Designing a minibinder against a Hymenobacter DUF3127 protein

The target is a DUF3127 domain-containing protein from an unclassified Hymenobacter, and the sequence used may represent a single domain. Its site consists mostly of strands, with adjoining loop residues, and mixes aromatic, aliphatic and charged side chains.

Target sequence: MSQHQNKNQFEITGRLHEVLAEQQVSDKFRKREFVLDLGGQYPEHIKFQLVQDKTSLLDSFAVGTEIKVEFNLRGRMFSKEGTTTYFTNLEAWRIKPADPQPQAVAAARQPNAQL

Starting binder, 63 residues: QPNSKSISAKMFRFLFKKRMPERESKLSFEEKKMYYTIFDYYMDNPSALKDFTIDDLEKLLNQ

Predicted complex (target, then binder):
């Protein structure tokens, strides 16, 4: 089996910027959108969606935390008699904590005095 | 022999593609995006249709 057959599968790390309200689209379908801040010199805010049981993946993450998001690129062209609509979705299917940064961990190492 | 309570992936695709053109002129961009998100989910996860009936599809496509 060759190594990469999933041309539409990607991952990225960023800071969870916003979690939008869960939407019950029908009796049997729900989705939730979230926005990732990619940081850097020219920060980009990128919207992703989670569908069905994946909407609960965000329940364990607070806004402001750095997370790793695995997602698929989805694209559809819809063309009807001179009207063409494109949409692109970033569909997340796994969310994990980003690897801890040594300097962030060290800064938080003041267990300190309060206990 | 299985009954016809749940819809097959082939039947879901057929009925969805048959009914959506009738609705599309009445749908906003956001609504079209939503319906095709659902379609893509079930085409990628056909086992999720085991609890999905033709009535469920009709309800979805008539809302």

The starting binder lays its second helix across target V25, F29, R74, R76, F78 and F87, while its third and fourth helices reach the loop residues D27 and K28. Every structure and effect described here is a prediction, and none rests on a binding measurement.

1. The first mutant combines Y42W, D51W and D56Q. Binder Y42 grazes target K28, F29 and Q52, D51 hydrogen-bonds to K28 through backbone, and D56 forms a salt bridge with that lysine. Predicted binding is greatly reduced from the start, and no reliable pose emerges. Removing charge near K28 and adding bulky tryptophans are both plausible causes.

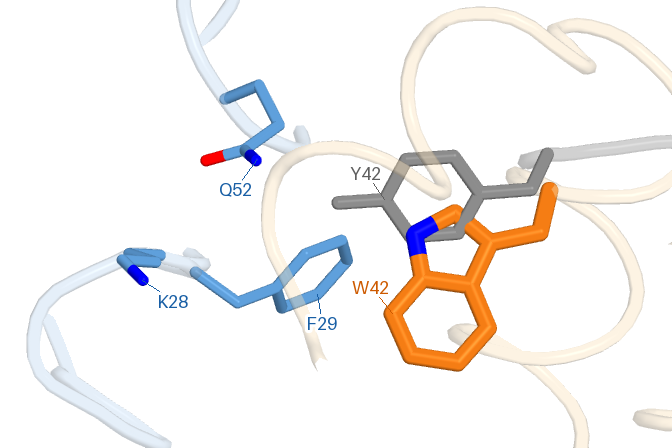
Y42W beside target K28, F29 and Q52, with the old side chain gray, the new one orange and target residues blue. Throughout, dashed lines are the polar contacts of just the one model drawn; the text follows the consensus of the predictions, so the two can differ.

2. K32I and I38V alter second-helix residues that rest against target F78 and F29, respectively. Predicted binding is improved, and this mutant becomes the best design so far. Both new side chains keep the same partners. Isoleucine probably suits the F78 ring better than a flexible, charged lysine does, although the smaller valine may also contribute.

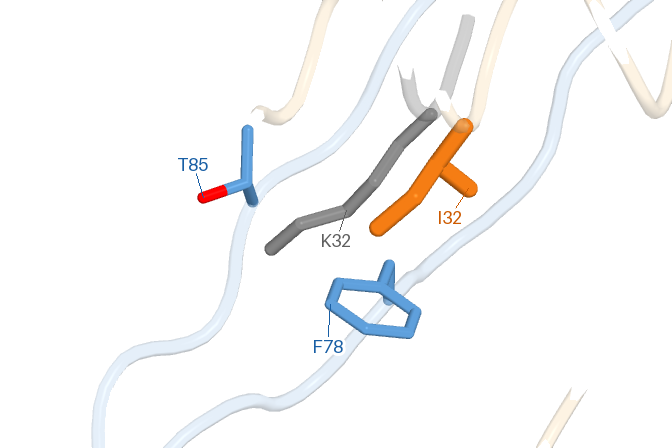
K32I with target F78 and T85.

3. Next come F39W, Y41R and Q63K. Binder F39 brushes target R76, Y41 lies against target F29, V51 and Q52, and Q63 hydrogen-bonds to the backbone of V25. The mutant scores far below the best design so far and cannot be placed with confidence. Arginine may be a poor substitute for a ring on the largely nonpolar F29 and V51 patch, and the added positive charge may be unwelcome at a site rich in basic residues.

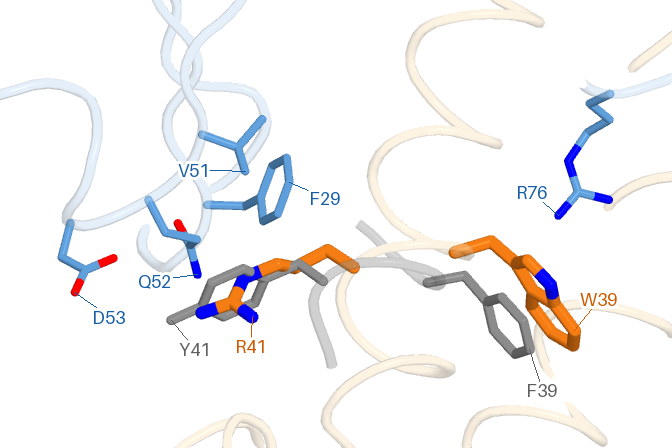
Y41R and F39W with target F29, V51, Q52 and R76.

4. K33Y replaces a lysine that touches target F87 and hydrogen-bonds to N89, while D40Q neutralizes the salt-bridge partner of target R76. Predicted binding is sharply reduced, and the pose is uncertain. Glutamine cannot retain the charge pairing, and tyrosine may be too bulky beside N89, but the two effects cannot be separated.

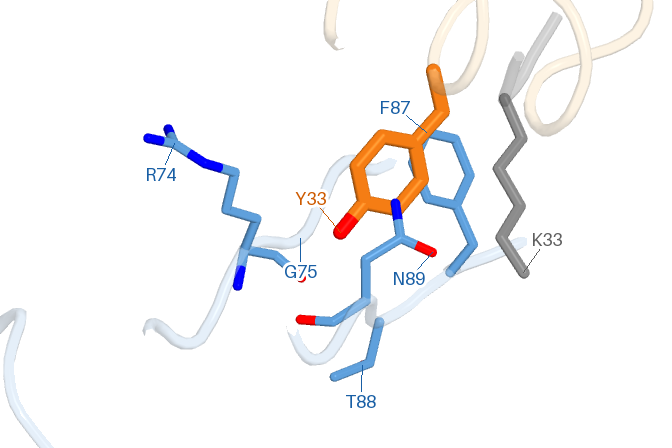
K33Y near target F87 and N89, with the mutant laid onto the earlier design's pose.

5. This mutant carries Y42N and D51M. In the best design so far, Y42 contacts target F29 and hydrogen-bonds to Q52, and D51 retains its backbone bond to K28. The result scores far below that design, with no dependable model of the complex. Asparagine probably lacks the reach and surface of tyrosine, while methionine removes a negative charge near the target lysine.

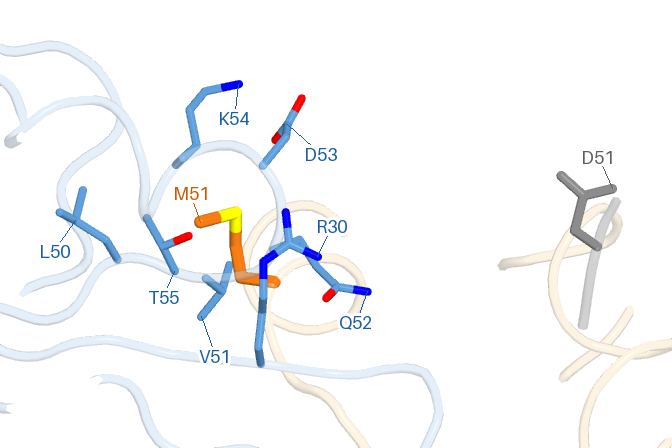
D51M near target R30, Q52, D53 and K54, with the mutant laid onto the earlier design's pose.

6. F39E, D40W and D51E change the light contact with target R76, the salt bridge to R76 and the backbone bond to K28, respectively. Predicted binding is much reduced. E39 takes over the salt bridge, W40 spreads across target R74, G75, R76 and N89, E51 keeps the backbone bond, and binder T37 gains a hydrogen bond to N89. These contacts do not explain the loss, though a relocated salt bridge may be a poor substitute for the original.

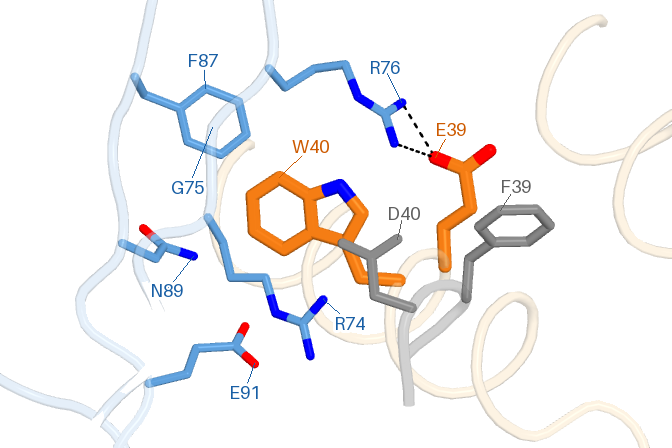
D40W and F39E with target R74, G75, R76 and N89.

7. D40E lengthens the acid paired with target R76, Y41Q removes the ring lying on target F29, V51 and Q52, and K59H replaces the salt-bridge partner of D27. The mutant scores below the best design so far. It adopts a different pose, in which E40 pairs with target K31, Q41 meets F87 and H59 has no lasting contact. Disturbing several anchors together seems to cost the helix its original placement, even with the charge at 40 conserved.

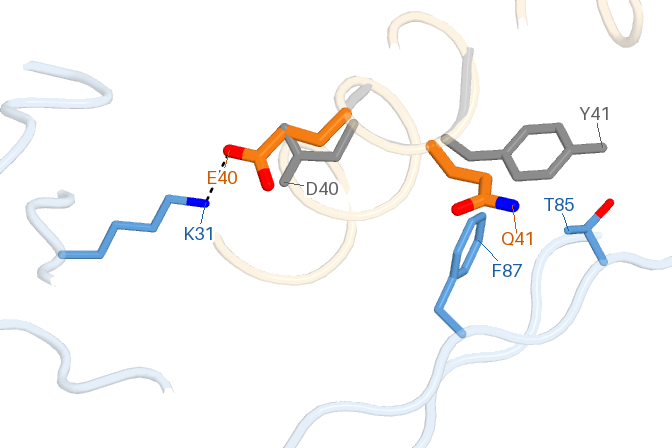
Y41Q and D40E with target K31, T85 and F87, the old binder laid onto the new pose.

8. F29T, Y36E and F39D each remove a binder aromatic ring: F29 sits on target T85 and F87, Y36 lies along R76, and F39 just reaches R76. Predicted binding is reduced. T29 still touches F87, and both new acids form salt bridges with R76. That arginine already has D40 as a partner, so further acids may add too little to repay the lost aromatic surface.

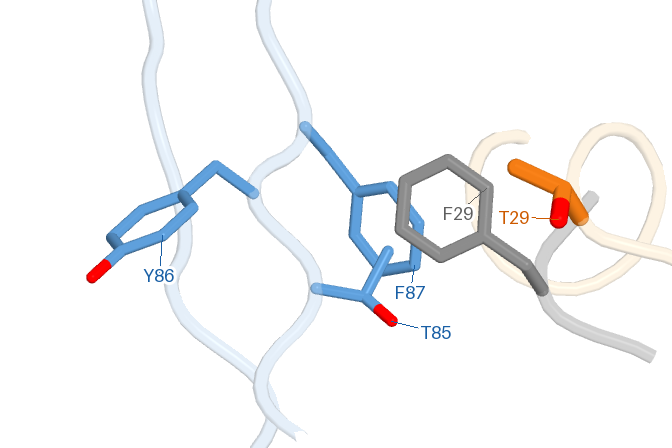
F29T with target T85, Y86 and F87.

9. The mutations are now E24A, F29D and K33N. Binder E24 touches target F78, binder F29 contacts T85 and F87, and K33 rests on F87 while bonding to N89. Here predicted binding is improved, and the mutant takes over as the best design so far. A24 stays on F78, D29 on F87, and N33 preserves both of the lysine's interactions. Binder I32, Y35 and Y36 gain contacts with target K80, V25 and F78, respectively. Smaller side chains may let the helix settle closer, and the ring at binder position 29 appears dispensable.

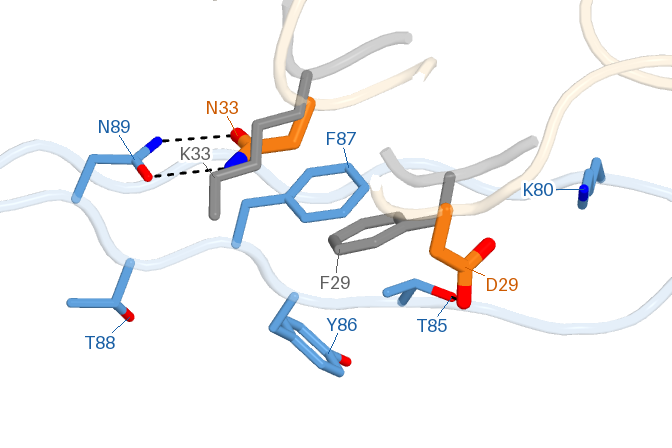
F29D and K33N with target K80, T85, F87 and N89.

10. V38T adds a hydroxyl to the residue lying against target F29, and D40L replaces the acid paired with R76. The mutant scores far below the best design so far, and its placement is unresolved. Each mutation plausibly mismatches its surroundings, by putting a polar group against a phenyl ring or a hydrocarbon against an arginine.

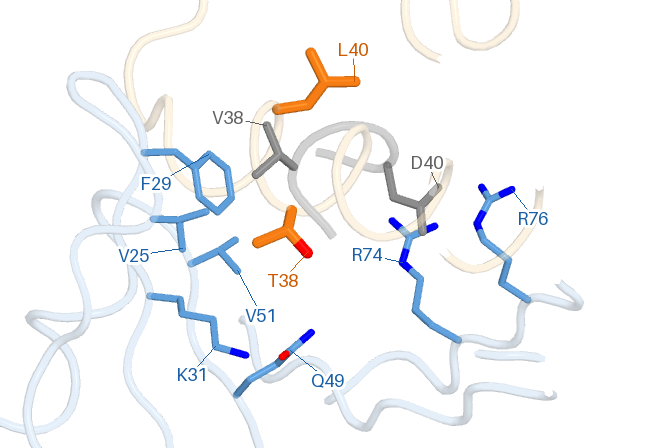
V38T and D40L near target F29, V51, R74 and R76, with the mutant laid onto the earlier design's pose.

11. D44G removes the side chain that forms a salt bridge with target R74, and F52W enlarges a binder loop residue resting on K28. A large reduction in predicted binding follows, without a trustworthy pose. Glycine gives up the charge pair and may loosen the helix, while tryptophan may not fit where phenylalanine does.

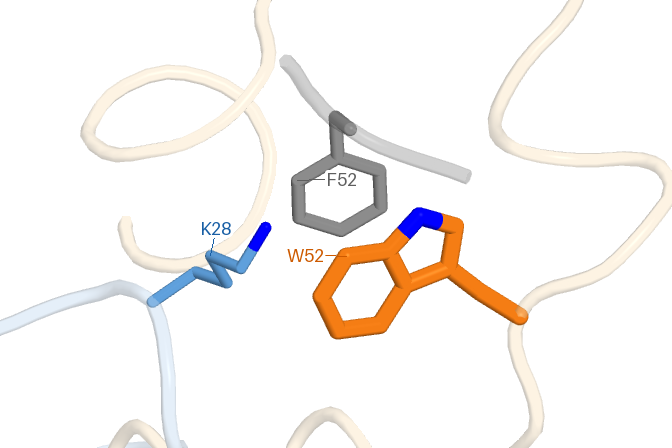
F52W beside target K28, with the mutant laid onto the earlier design's pose.

12. T37I, Y42Q and Q63F each alter a hydrogen-bonding residue. Binder T37 bonds to target Q49 and Y42 to Q52, both also touching target F29, while Q63 bonds to the backbone of V25. Predicted binding is heavily reduced, and no convincing complex forms. Isoleucine and phenylalanine have no side-chain groups to make such bonds, and glutamine lacks tyrosine's ring, so the loss may have several sources.

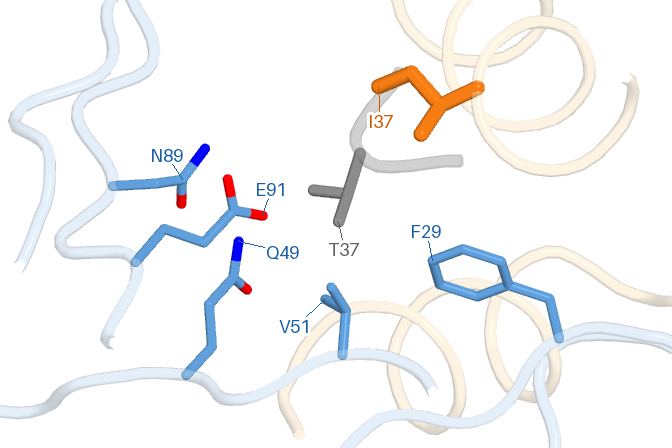
T37I near target F29, Q49 and V51, with the mutant laid onto the earlier design's pose.

13. R19Y, E31R and Y35L are made together. Neither binder R19 nor E31 has a persistent target contact, whereas Y35 leans on target V25. The mutant scores above the best design so far and replaces it. R31 hydrogen-bonds to the backbone of V25, while Y19 and L35 make no stable contact with the target. Binder Y36 regains target F87, but I32 loses K80 and F52 loses K28. Arginine can donate a hydrogen bond where glutamate cannot, which may explain the gain, although the other mutations could act through the binder's fold.

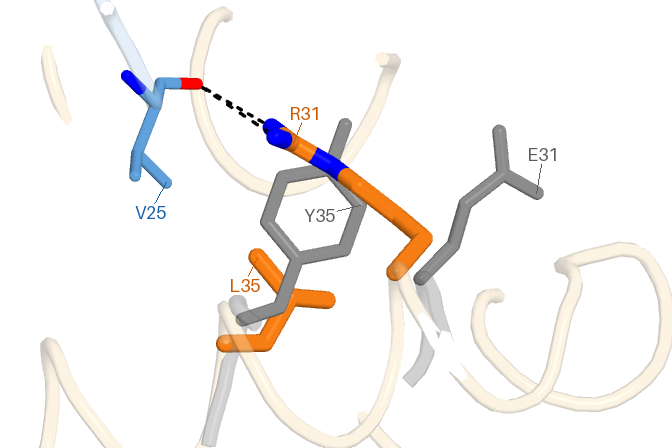
E31R and Y35L with target V25.

14. R31H, Y36H and K59L replace the backbone-bonding partner of target V25, the ring spanning R76, F78 and F87, and the lysine paired with D27. Predicted binding is strongly reduced. The pose shifts, neither histidine holds a contact, and L59 ends up against R76 and F87. Histidine probably has too little reach at 31 and too little nonpolar surface at 36, and leucine cannot maintain the salt bridge.

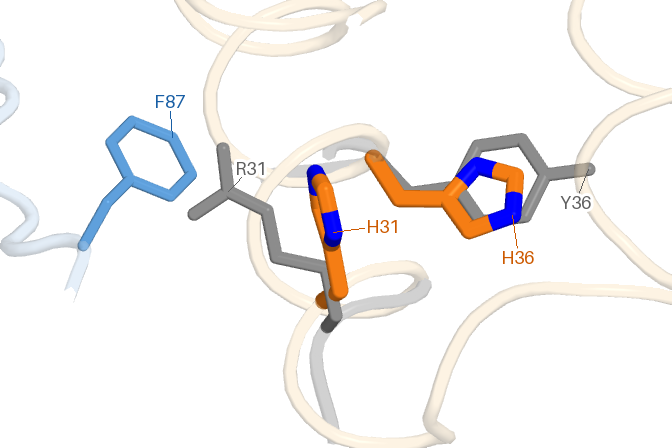
Y36H and R31H with target F87, the old binder laid onto the new pose.

15. This mutant introduces S25A, M34L and Y41E. Binder S25 skims target F78 and K80, M34 contacts target V25, and Y41 covers target F29 and Q52. It scores far below the best design so far, with no reliable binding mode. As with arginine and glutamine at 41, losing the aromatic ring is a likely cause, although branched leucine may also fit less well than methionine.

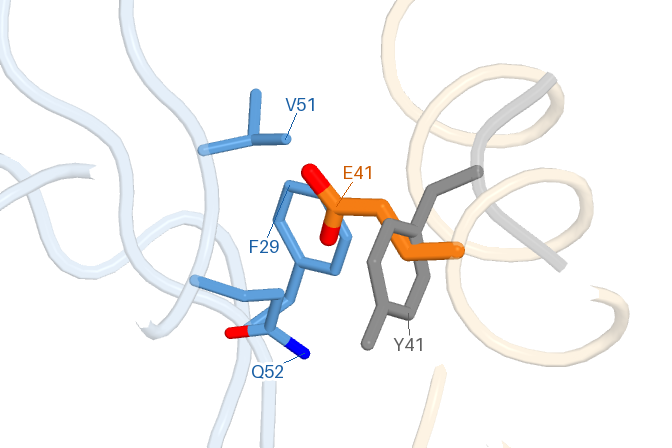
Y41E near target F29, V51 and Q52, with the mutant laid onto the earlier design's pose.

16. D44T changes the acid paired with target R74, and L60Q changes a fourth-helix leucine in marginal contact with target V25 and S26. Predicted binding is greatly reduced, and the pose is again uncertain. Threonine, like glycine, cannot form the salt bridge, and a polar residue at 60 may also weaken the binder's own packing.

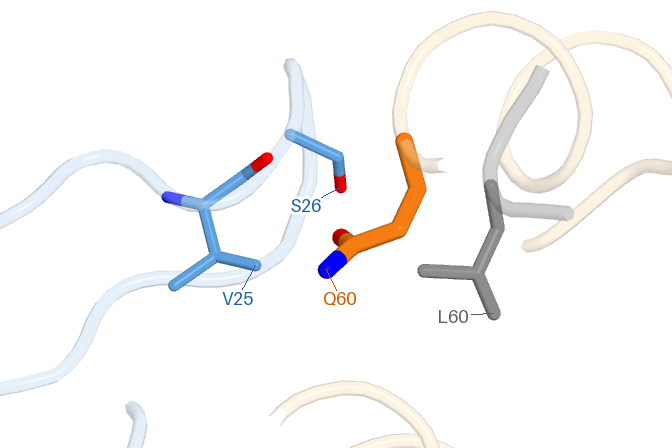
L60Q beside target V25 and S26.

The best design overall is mutant 13, which carries R19Y, E24A, F29D, E31R, I32 in place of K32, K33N, Y35L and I38V. It scores far above the starting binder, and its interface is predicted with confidence.

Final sequence: QPNSKSISAKMFRFLFKKYMPERASKLSDERINMLYTVFDYYMDNPSALKDFTIDDLEKLLNQ

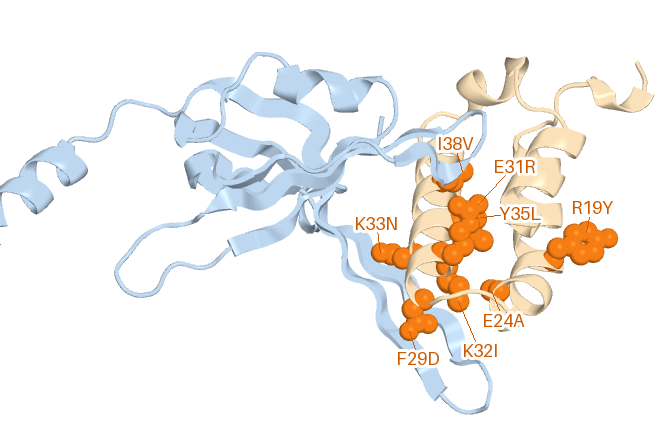
The final complex, with the target pale blue, the binder pale orange and side chains that differ from the start as orange spheres.

Because every mutant combines mutations, the preferences of individual positions remain inferences. The predictions favor a second helix that covers both aromatic regions of the target. Target F78 and F87 are met by an aliphatic residue at binder position 32 and a tyrosine at 36, with the small A24, D29 and N33 alongside. Target F29 is met by a nonpolar valine at 38, a tyrosine at 41 and a threonine at 37, and tyrosine is also best retained at 42.

Around these regions, the predictions favor aspartates at binder positions 40, 44 and 56 for target R76, R74 and K28, and a lysine at 59 for D27. Binder D51 adds a backbone bond to K28, N33 and T37 hydrogen-bond to target N89 and Q49, and M34 and R31 engage target V25 and its backbone. The changes to avoid are those seen only in mutants with reduced predicted binding: replacing the tyrosines at 36, 41 or 42, altering the established charge pairs, crowding further acids around R76, and introducing tryptophan at the interface.